Redesigning a nanobody against thioredoxin

The binder covers the surface around the active-site motif of thioredoxin from an unclassified Coraliomargarita: a tryptophan, a neighbouring proline, two loops with accessible backbone, and a helix to one side.

Target sequence: MKNIHHIQSASELDTIIQHSTQPVVVDYWAPWCGPCKALNPILESAADELGDEAIIAKVNIDEHPQLARKNDVGSIPTLFYFNKGRIRHRSTGITDRSGIVTRVRSYATASEPQAV

Starting nanobody sequence: QVQLVESGGGLVQAGGSLRLSCAASGRSLIYATMGWFRQAPGKERESVAAIVWSDGTTHYADSVKGRFTISRDNSKNTVYLQMNSLKPEDTAVYYCAAAYKENAGSTYMRFYWGQGTQVTVSS

Here is the predicted structure of the unmutated complex.
């Protein structure tokens, strides 16, 4: 099962990030972006492996350019990794399935008492 | 390094037409996608239209389909936005944007913005 959400509003994204019990991976992309298209099957494969361990949120920057700008997204694709409302990692460009899965699982188990 | 210069904005009555131009310099456009965004006072910036330079593939926002046409002139490194049947709701600053790969093998695209040109549609 794929846990992939195509974001319709900034408030939807914030709710997912702040209230999910599992890590959230946010993918900023555009339909005209070749590297973004190449990342999509990799992201889907990672989502299949992770199942309920993570939520994938996809933000189309053509539909939400203000959200991309607010988060300093100057290049795409860009992935943000959140756990319990806190940013843990940010990467730009295509990455492989195992890298995504490993990061999600690492952040799901890590804790810092005073992080944020 | 990359420079985008918009022109062609102005005041026009509802139902009228304008053509915006955006000249690009500083990098080859072969790996670029160029397009237009707009921002009305008090509103969020939104995508209007985009064109993939190499093959001419176009994308449009639903609100402008059928009224606006994006095109390019390879010899002038220029993208155009032909805006027909203009409405007061189209009043905004229109920004040219370009997304470039850093190189042929790049795994991402970087954005550049123009300074904007004002379009005002009076009723």
């Amino acid at each position: 099962m794929k846990n992939i959400h195509h974001i319709q509003s900034a408030s939807e994204l914030d709710t997912i990030i702040q209230h999910s019990t599992q890590p959230v991976v946010v993918d900023y992309w555009a339909p005209w972006c070749g590297p973004c298209k190449a990342l999509n099957p990799i992201l889907e494969s990672a989502a299949d492996e992770l199942g309920d361990e993570a939520i994938i949120a996809k933000v189309n920057i053509d539909e939400h350019p203000q959200l991309a700008r607010k988060n300093d997204v100057g290049s795409i694709p860009t992935l943000f990794y959140f756990n319990k409302g806190r940013i843990r990692h940010r990467s730009t460009g295509i990455t492989d399935r195992s890298g995504i899965v490993t990061r999600v699982r690492s952040y799901a188990t890590a804790s810092e008492p005073q992080a944020v | 390094q990359v420079q985008l210069v918009e022109s062609g904005g102005g005041l026009v009555q509802a139902g009228g037409s304008l053509r915006l131009s955006c000249a690009a310099s500083g990098r080859s456009l072969i790996y670029a996608t160029m397009g237009w965004f707009r921002q009305a006072p008090g509103k969020e910036r939104e995508s209007v239209a985009a064109i993939v330079w190499s093959d001419g593939t176009t994308h449009y926002a639903d609100s402008v389909k059928g009224r606006f046409t994006i095109s390019r002139d390879n010899s002038k490194n220029t993208v155009y936005l032909q805006m027909n049947s203009l409405k007061p709701e189209d009043t905004a600053v229109y920004y040219c944007a370009a997304a470039y790969k850093e190189n042929a093998g790049s795994t991402y695209m970087r954005f550049y913005w123009g300074q904007g040109t004002q379009v005002t549609v009076s009723s």

Numbering runs sequentially along each chain, without an antibody scheme. At the start, the binder's CDR3 loop makes backbone-to-backbone hydrogen bonds from T107, M109 and F111 to target I94, I76 and G74, respectively. Binder T33, A99, M109 and F111 gather around target W32, while framework residues meet target D62, P65 and R69.

Each variant is compared with the parent, the best design so far. All structures and binding effects are computed rather than measured, and may be mistaken.

1. If T33P is made, would you call the result a stronger or weaker binder? Neither; predicted binding is comparable to before. In CDR1, proline rests against target W32 just as threonine does, which suggests the hydroxyl is dispensable. Binder S47 loses its contact with target D62, and the parent stays.

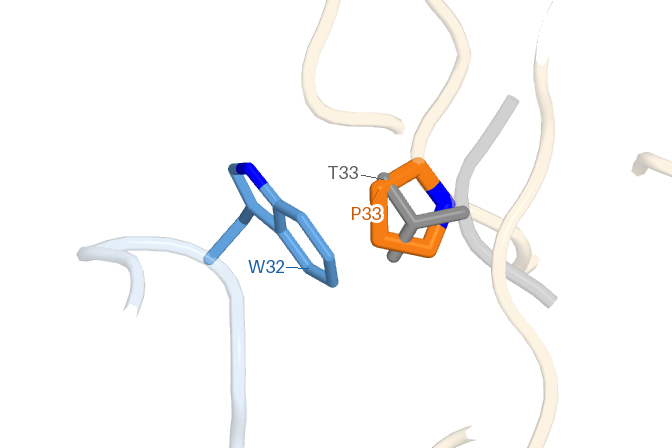
T33P beside target W32, with the old side chain gray, the new one orange and target residues blue. Dashes in these pictures mark polar contacts in a single prediction; the text follows the consensus of the predictions, so the two can differ.

2. With T107A, is binding tightened or loosened? Loosened, by the look of the prediction. This CDR3 threonine lies against target G93 and I94, and with alanine the binder has no reliable placement. Alanine could still form the backbone hydrogen bond, so the likely cost is lost side-chain packing. Threonine stays.

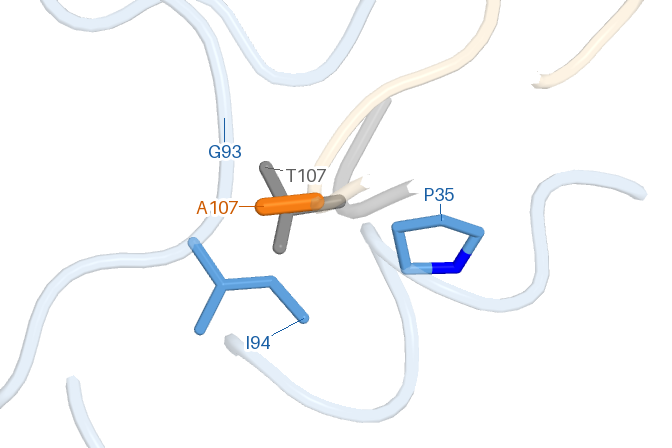
T107A with target P35, G93 and I94.

3. Could you estimate whether T107N with Y108Q strengthens, weakens or preserves binding? Weakens, by this estimate. Two polar amides replace the threonine on target G93 and I94 and the aromatic ring on target S75 and T92. They may suit this patch poorly, but no dependable pose emerges to show why. Neither is kept.

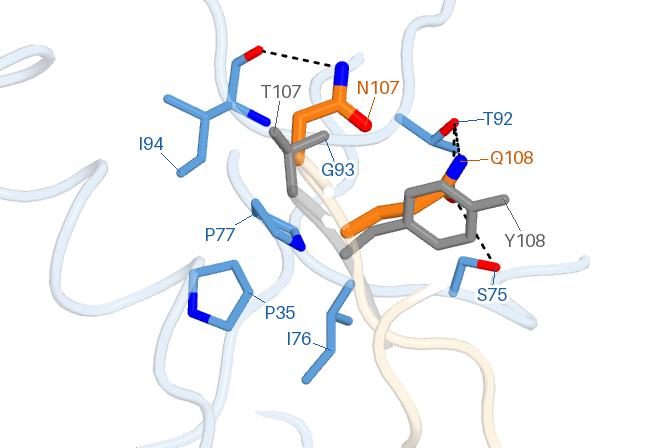
T107N and Y108Q near target S75, T92, G93 and I94.

4. If Y108M is made alone, is the result a stronger or weaker binder? Weaker, as predicted. Flexible methionine replaces the flat ring lying on target S75 and T92, and the binder's position becomes uncertain. Hydrophobic character alone seems insufficient here, and the parent stands.

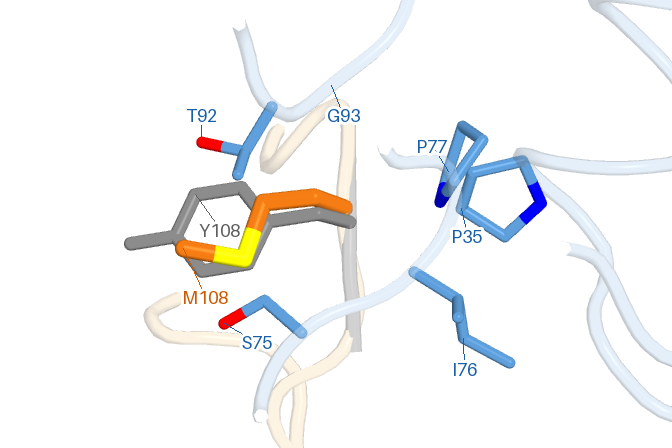
Y108M with target S75, P77 and T92.

5. With K101M, T107V and F111L, is binding tightened or loosened? Tightened, going by the model. In CDR3, M101 keeps lysine's contact with target P35 without the charge. V107 swaps a hydroxyl for a methyl, retaining target G93, I94 and the backbone bond. L111 gives up target W32 and S75 but holds I61, I76 and G74, backbone bond included. A better match to nonpolar surface is plausible, though no single substitution can be credited. All three enter the parent.

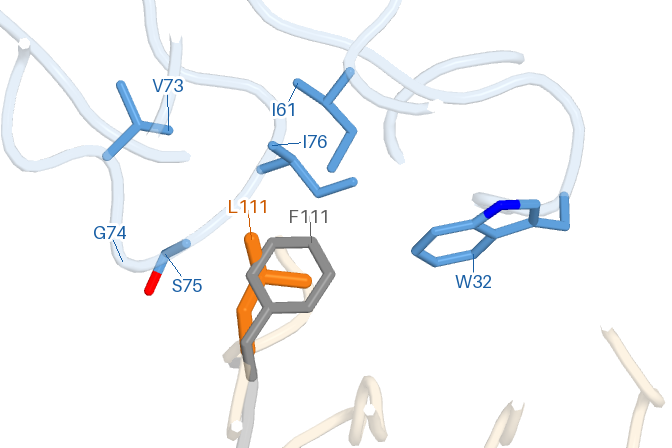
F111L among target W32, I61, G74 and I76.

6. What is your best estimate for A50L with Y108S: does it strengthen, weaken or preserve binding? Strengthens, by this estimate. In CDR2, leucine reaches target W32, where alanine has no lasting contact. S108 trades tyrosine's packing for a light brush with target P35, S75, T92 and their neighbours. The new hydrophobic contact may help, or serine may ease the loop's fit. Both are carried forward.

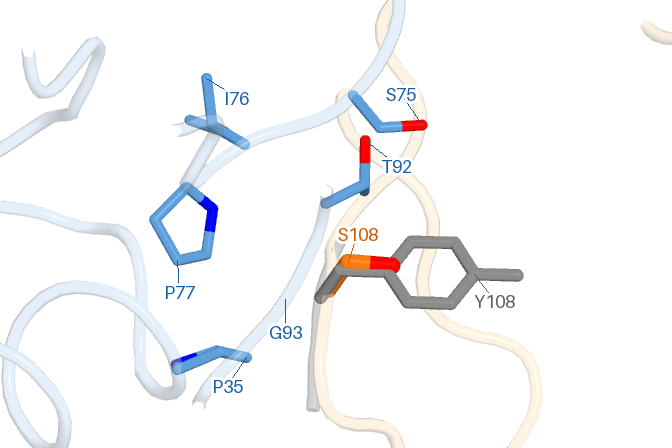
Y108S near target P35, S75 and T92.

7. If V107Q and R110Y are made, would you expect a stronger or weaker binder? Much weaker, in the prediction. The parent's V107 sits on target G93 and I94, while R110 only grazes target G74 and S75. The variant cannot be placed with confidence. A longer, polar side chain at 107 may fit badly, but the tyrosine could also be responsible. Both are dropped.

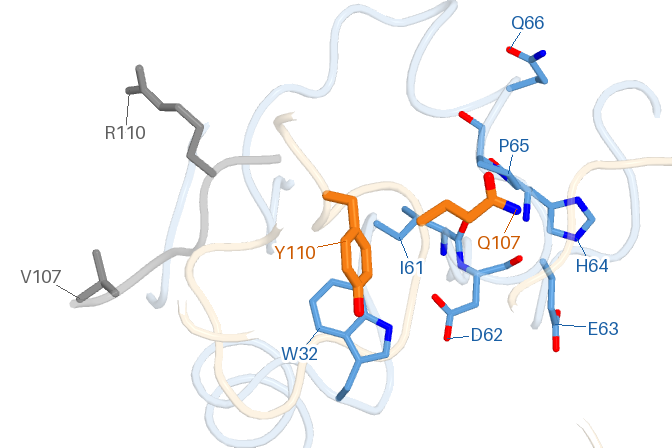
V107Q and R110Y laid onto the parent's pose, with target W32, I61, D62 and P65.

8. With R110K, is binding tightened or loosened? Seemingly neither, as modelled. Lysine keeps the positive charge and, like arginine, only skims target G74 and S75. Arginine's particular head group appears unnecessary, but the parent is unchanged.

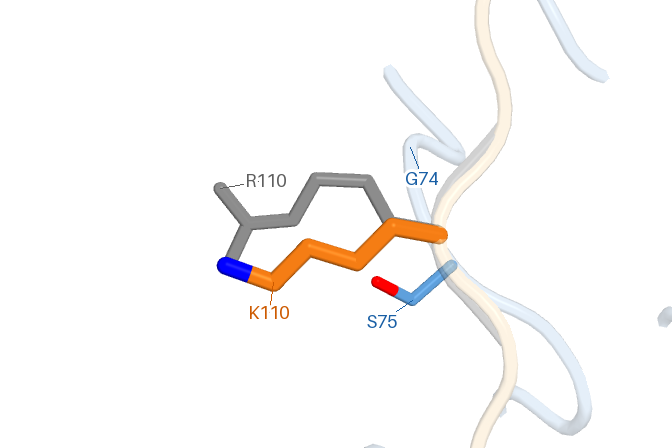
R110K beside target G74 and S75.

9. Would you estimate that T33P with S54R strengthens, weakens or preserves binding? Strengthens, by this estimate. P33 stays on target W32, and CDR2 position 54 has no persistent contact before or after. Binder L50 shifts from target W32 to D62, which binder S47 no longer packs against. Proline alone makes little difference in the starting design, hinting at a role for arginine or the changed background, but the contacts do not explain the gain. Both join the parent.

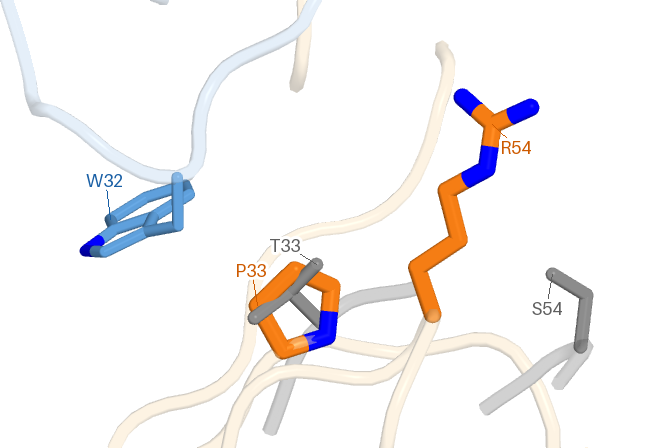
T33P and S54R with target W32.

10. If E102L and L111V are made, is the binder stronger or weaker? Far weaker, by prediction. Leucine at CDR3 position 102 cannot make glutamate's hydrogen bond to target S75. The shorter V111 keeps its backbone bond and touches target W32 and I76, but loses packing on I61 and G74. Binder W113 also leaves target P65 and R69. Either substitution could be costly, and neither is kept.

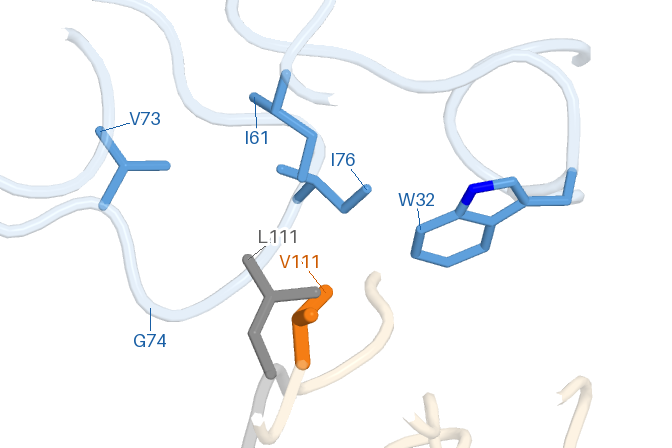
L111V among target W32, I61, G74 and I76.

11. With L50Y and R110K, does binding tighten or loosen? Seemingly neither, in the model. Y50 lies on target W32 where leucine meets D62, and K110 remains at the fringe. Binder E44 gains target Q66 and binder L111 gains W32, while binder W113 loses P65 and R69. These shifts may cancel out, and the parent stays.

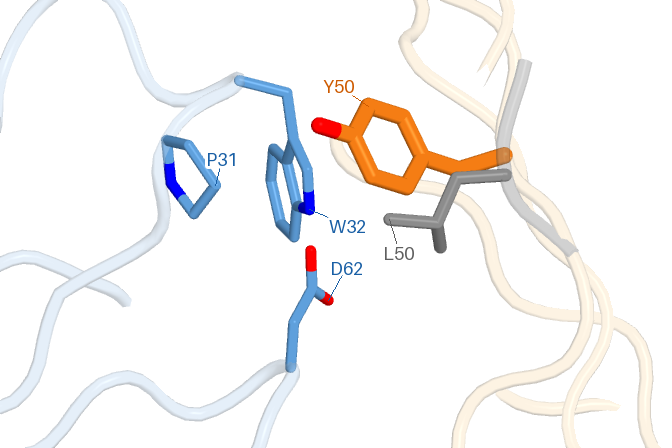
L50Y with target P31, W32 and D62.

12. Could you estimate whether L50H, V107L and L111W together strengthen, weaken or preserve binding? They weaken it greatly, by this estimate, and no trustworthy pose remains. Histidine replaces the leucine on target D62, while 107 and 111 both grow at sites of backbone bonding. Crowding could pull those bonds apart, although the three effects cannot be separated. None is retained.

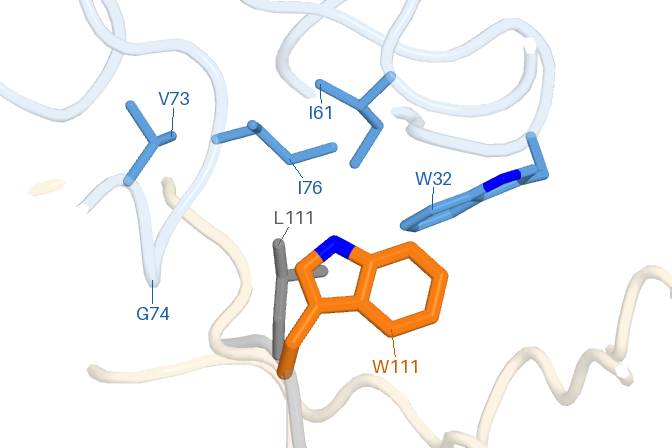
L111W among target W32, I61, V73 and I76.

13. If Y100I is made, would you call the result stronger or weaker? Stronger, as computed. Neither residue at this CDR3 position makes steady contact with the target, yet binder V52 now meets target W32 and binder E44 meets Q66. The effect is presumably indirect, perhaps through branched isoleucine shaping the loop. This variant becomes the parent.

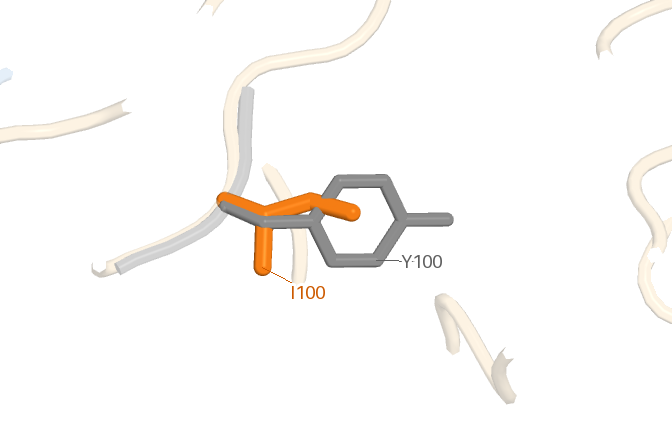
Y100I, with no target residue close enough to draw.

14. With V52P, is binding tightened or loosened? Loosened, by the look of the model. Valine's packing on target W32 dwindles to a glancing touch, and binder R45 loses target Q66. Proline restricts the backbone and may hold CDR2 less favorably against the ring. Valine stays.

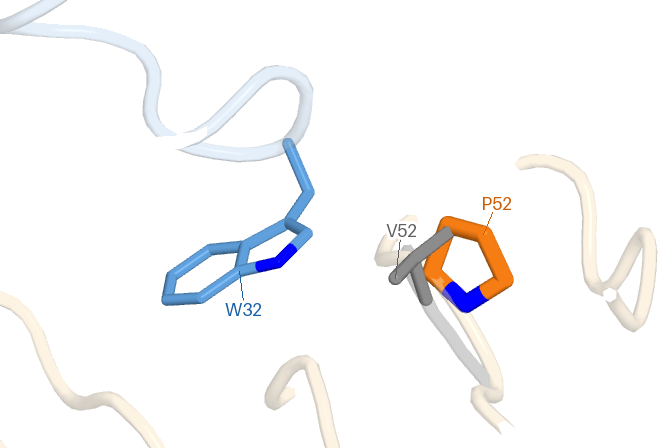
V52P beside target W32.

15. Does L50V with S108R strengthen, weaken or preserve binding, at your best estimate? Weakens it sharply, by this estimate. The shorter V50 leaves target D62 and scarcely reaches W32, while R108 settles on target T92. Binder S47 and E102 lose their hydrogen bonds to target D62 and S75, and binder V52 loses W32. Such scattered losses suggest that the interface shifts. Both substitutions are discarded.

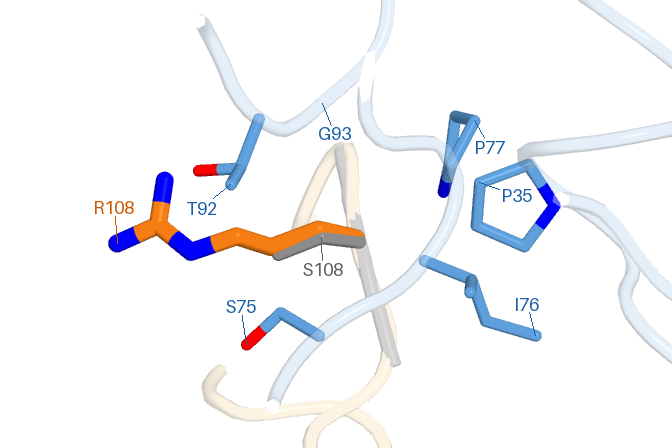
S108R near target S75, P77 and T92.

16. If A99N is made, is the result a stronger or weaker binder? Much weaker, the prediction says. Alanine's methyl, near the start of CDR3, sits against target W32, and with asparagine no convincing pose is found. There is probably little room for a larger, polar group beside the ring. Alanine stays.

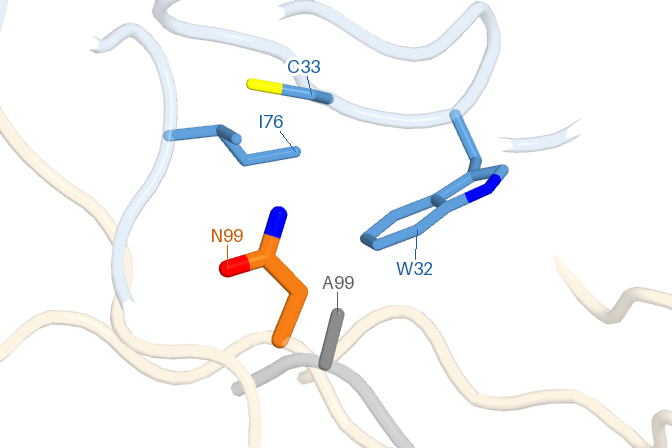
A99N with target W32, C33 and I76.

17. With L111V alone, is binding tightened or loosened? Greatly loosened, going by the prediction. The backbone bond to target G74 survives, but packing on I61, G74 and I76 disappears, and binder W113 loses target R69. Valine seems too short for this hydrophobic patch, and does harm even without E102L. Leucine stays.

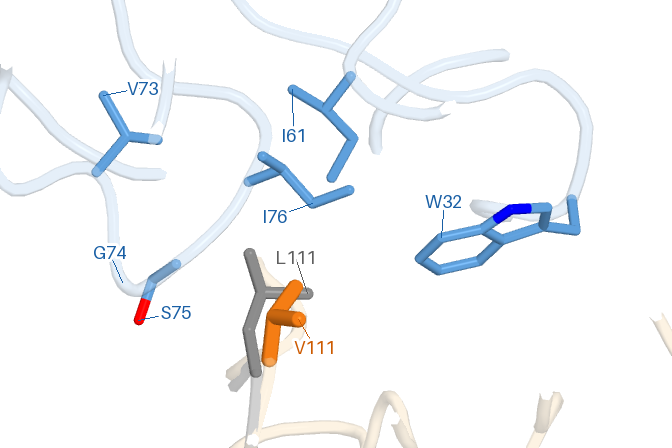
L111V with target I61, G74 and I76.

18. Could you estimate whether A99V, M101I and R110Y strengthen, weaken or preserve binding? They weaken it severely, by this estimate. Branched side chains replace those on target W32 and P35, a ring replaces the charge near target G74 and S75, and the pose becomes unreliable. Crowding at 99 would echo A99N, but R110Y also appears in an earlier large loss, so the cause is unresolved. The parent stands.

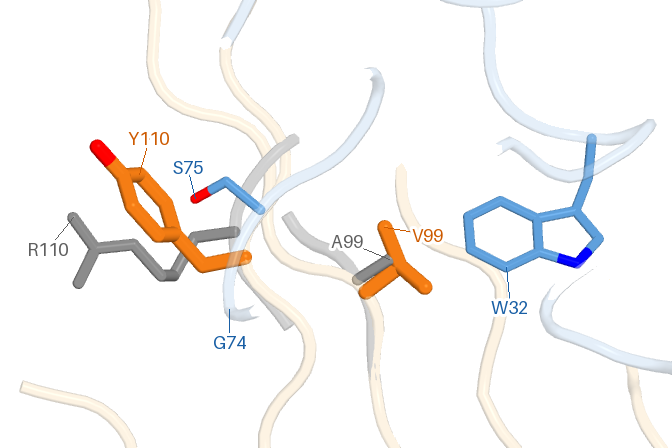
A99V and R110Y laid onto the parent's pose, with target W32, G74 and S75.

19. If W53Y is made, would you call the result a stronger or weaker binder? Stronger, as predicted. The CDR2 tryptophan only brushes target W32 and K37, and tyrosine makes no stable contact. Elsewhere, binder S106 gains target G93 and a hydrogen bond to the I94 backbone, and binder V107 reaches P35, while binder R45 and W113 lose P65 and R69, respectively. The smaller ring may let CDR3 settle closer. The substitution is kept.

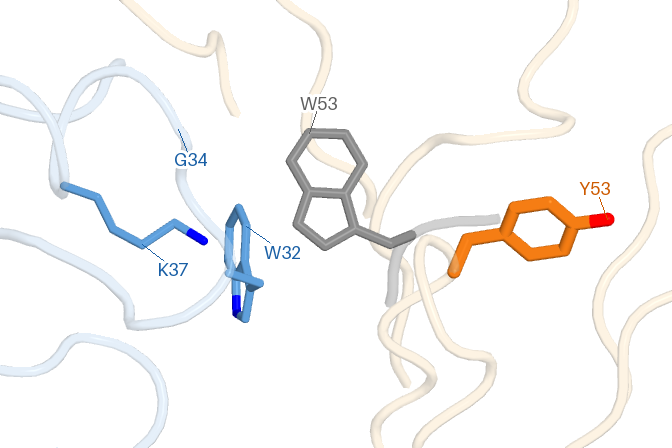
W53Y with target W32, G34 and K37.

That variant is the best overall and is predicted to bind far better than the start. It carries T33P, A50L, W53Y, S54R, Y100I, K101M, T107V, Y108S and F111L.

Final sequence: QVQLVESGGGLVQAGGSLRLSCAASGRSLIYAPMGWFRQAPGKERESVALIVYRDGTTHYADSVKGRFTISRDNSKNTVYLQMNSLKPEDTAVYYCAAAIMENAGSVSMRLYWGQGTQVTVSS

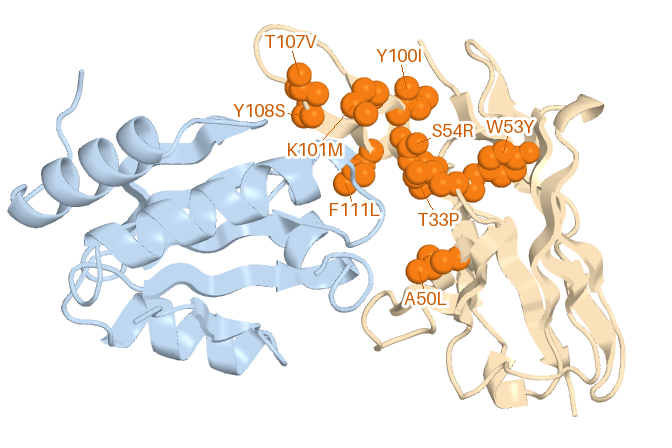
The final complex, with the target pale blue, the binder pale orange and side chains that differ from the start as orange spheres.

What does this target want from a binder? The predictions favor a CDR3 whose backbone at 107, 109 and 111 pairs with target I94, I76 and G74, supported by nonpolar side chains of suitable size. In the best design these are valine at 107, methionine at 109 and leucine at 111, although 109 is never varied. Binder P33, V52 and a small A99 surround target W32, and binder M101 covers P35. Binder S47, E102 and S106 add hydrogen bonds, L50 meets target D62, and the framework rests on the helix bearing target P65, Q66 and R69.

The predictions disfavor alanine at 107, valine at 111, asparagine at 99, proline at 52 and methionine in place of Y108. Amides at 107, arginine at 108, tyrosine at 110 and tryptophan at 111 are suspect, though seen only in combinations. Positions with little direct contact also deserve attention, since Y100I and W53Y each improve predicted binding on their own.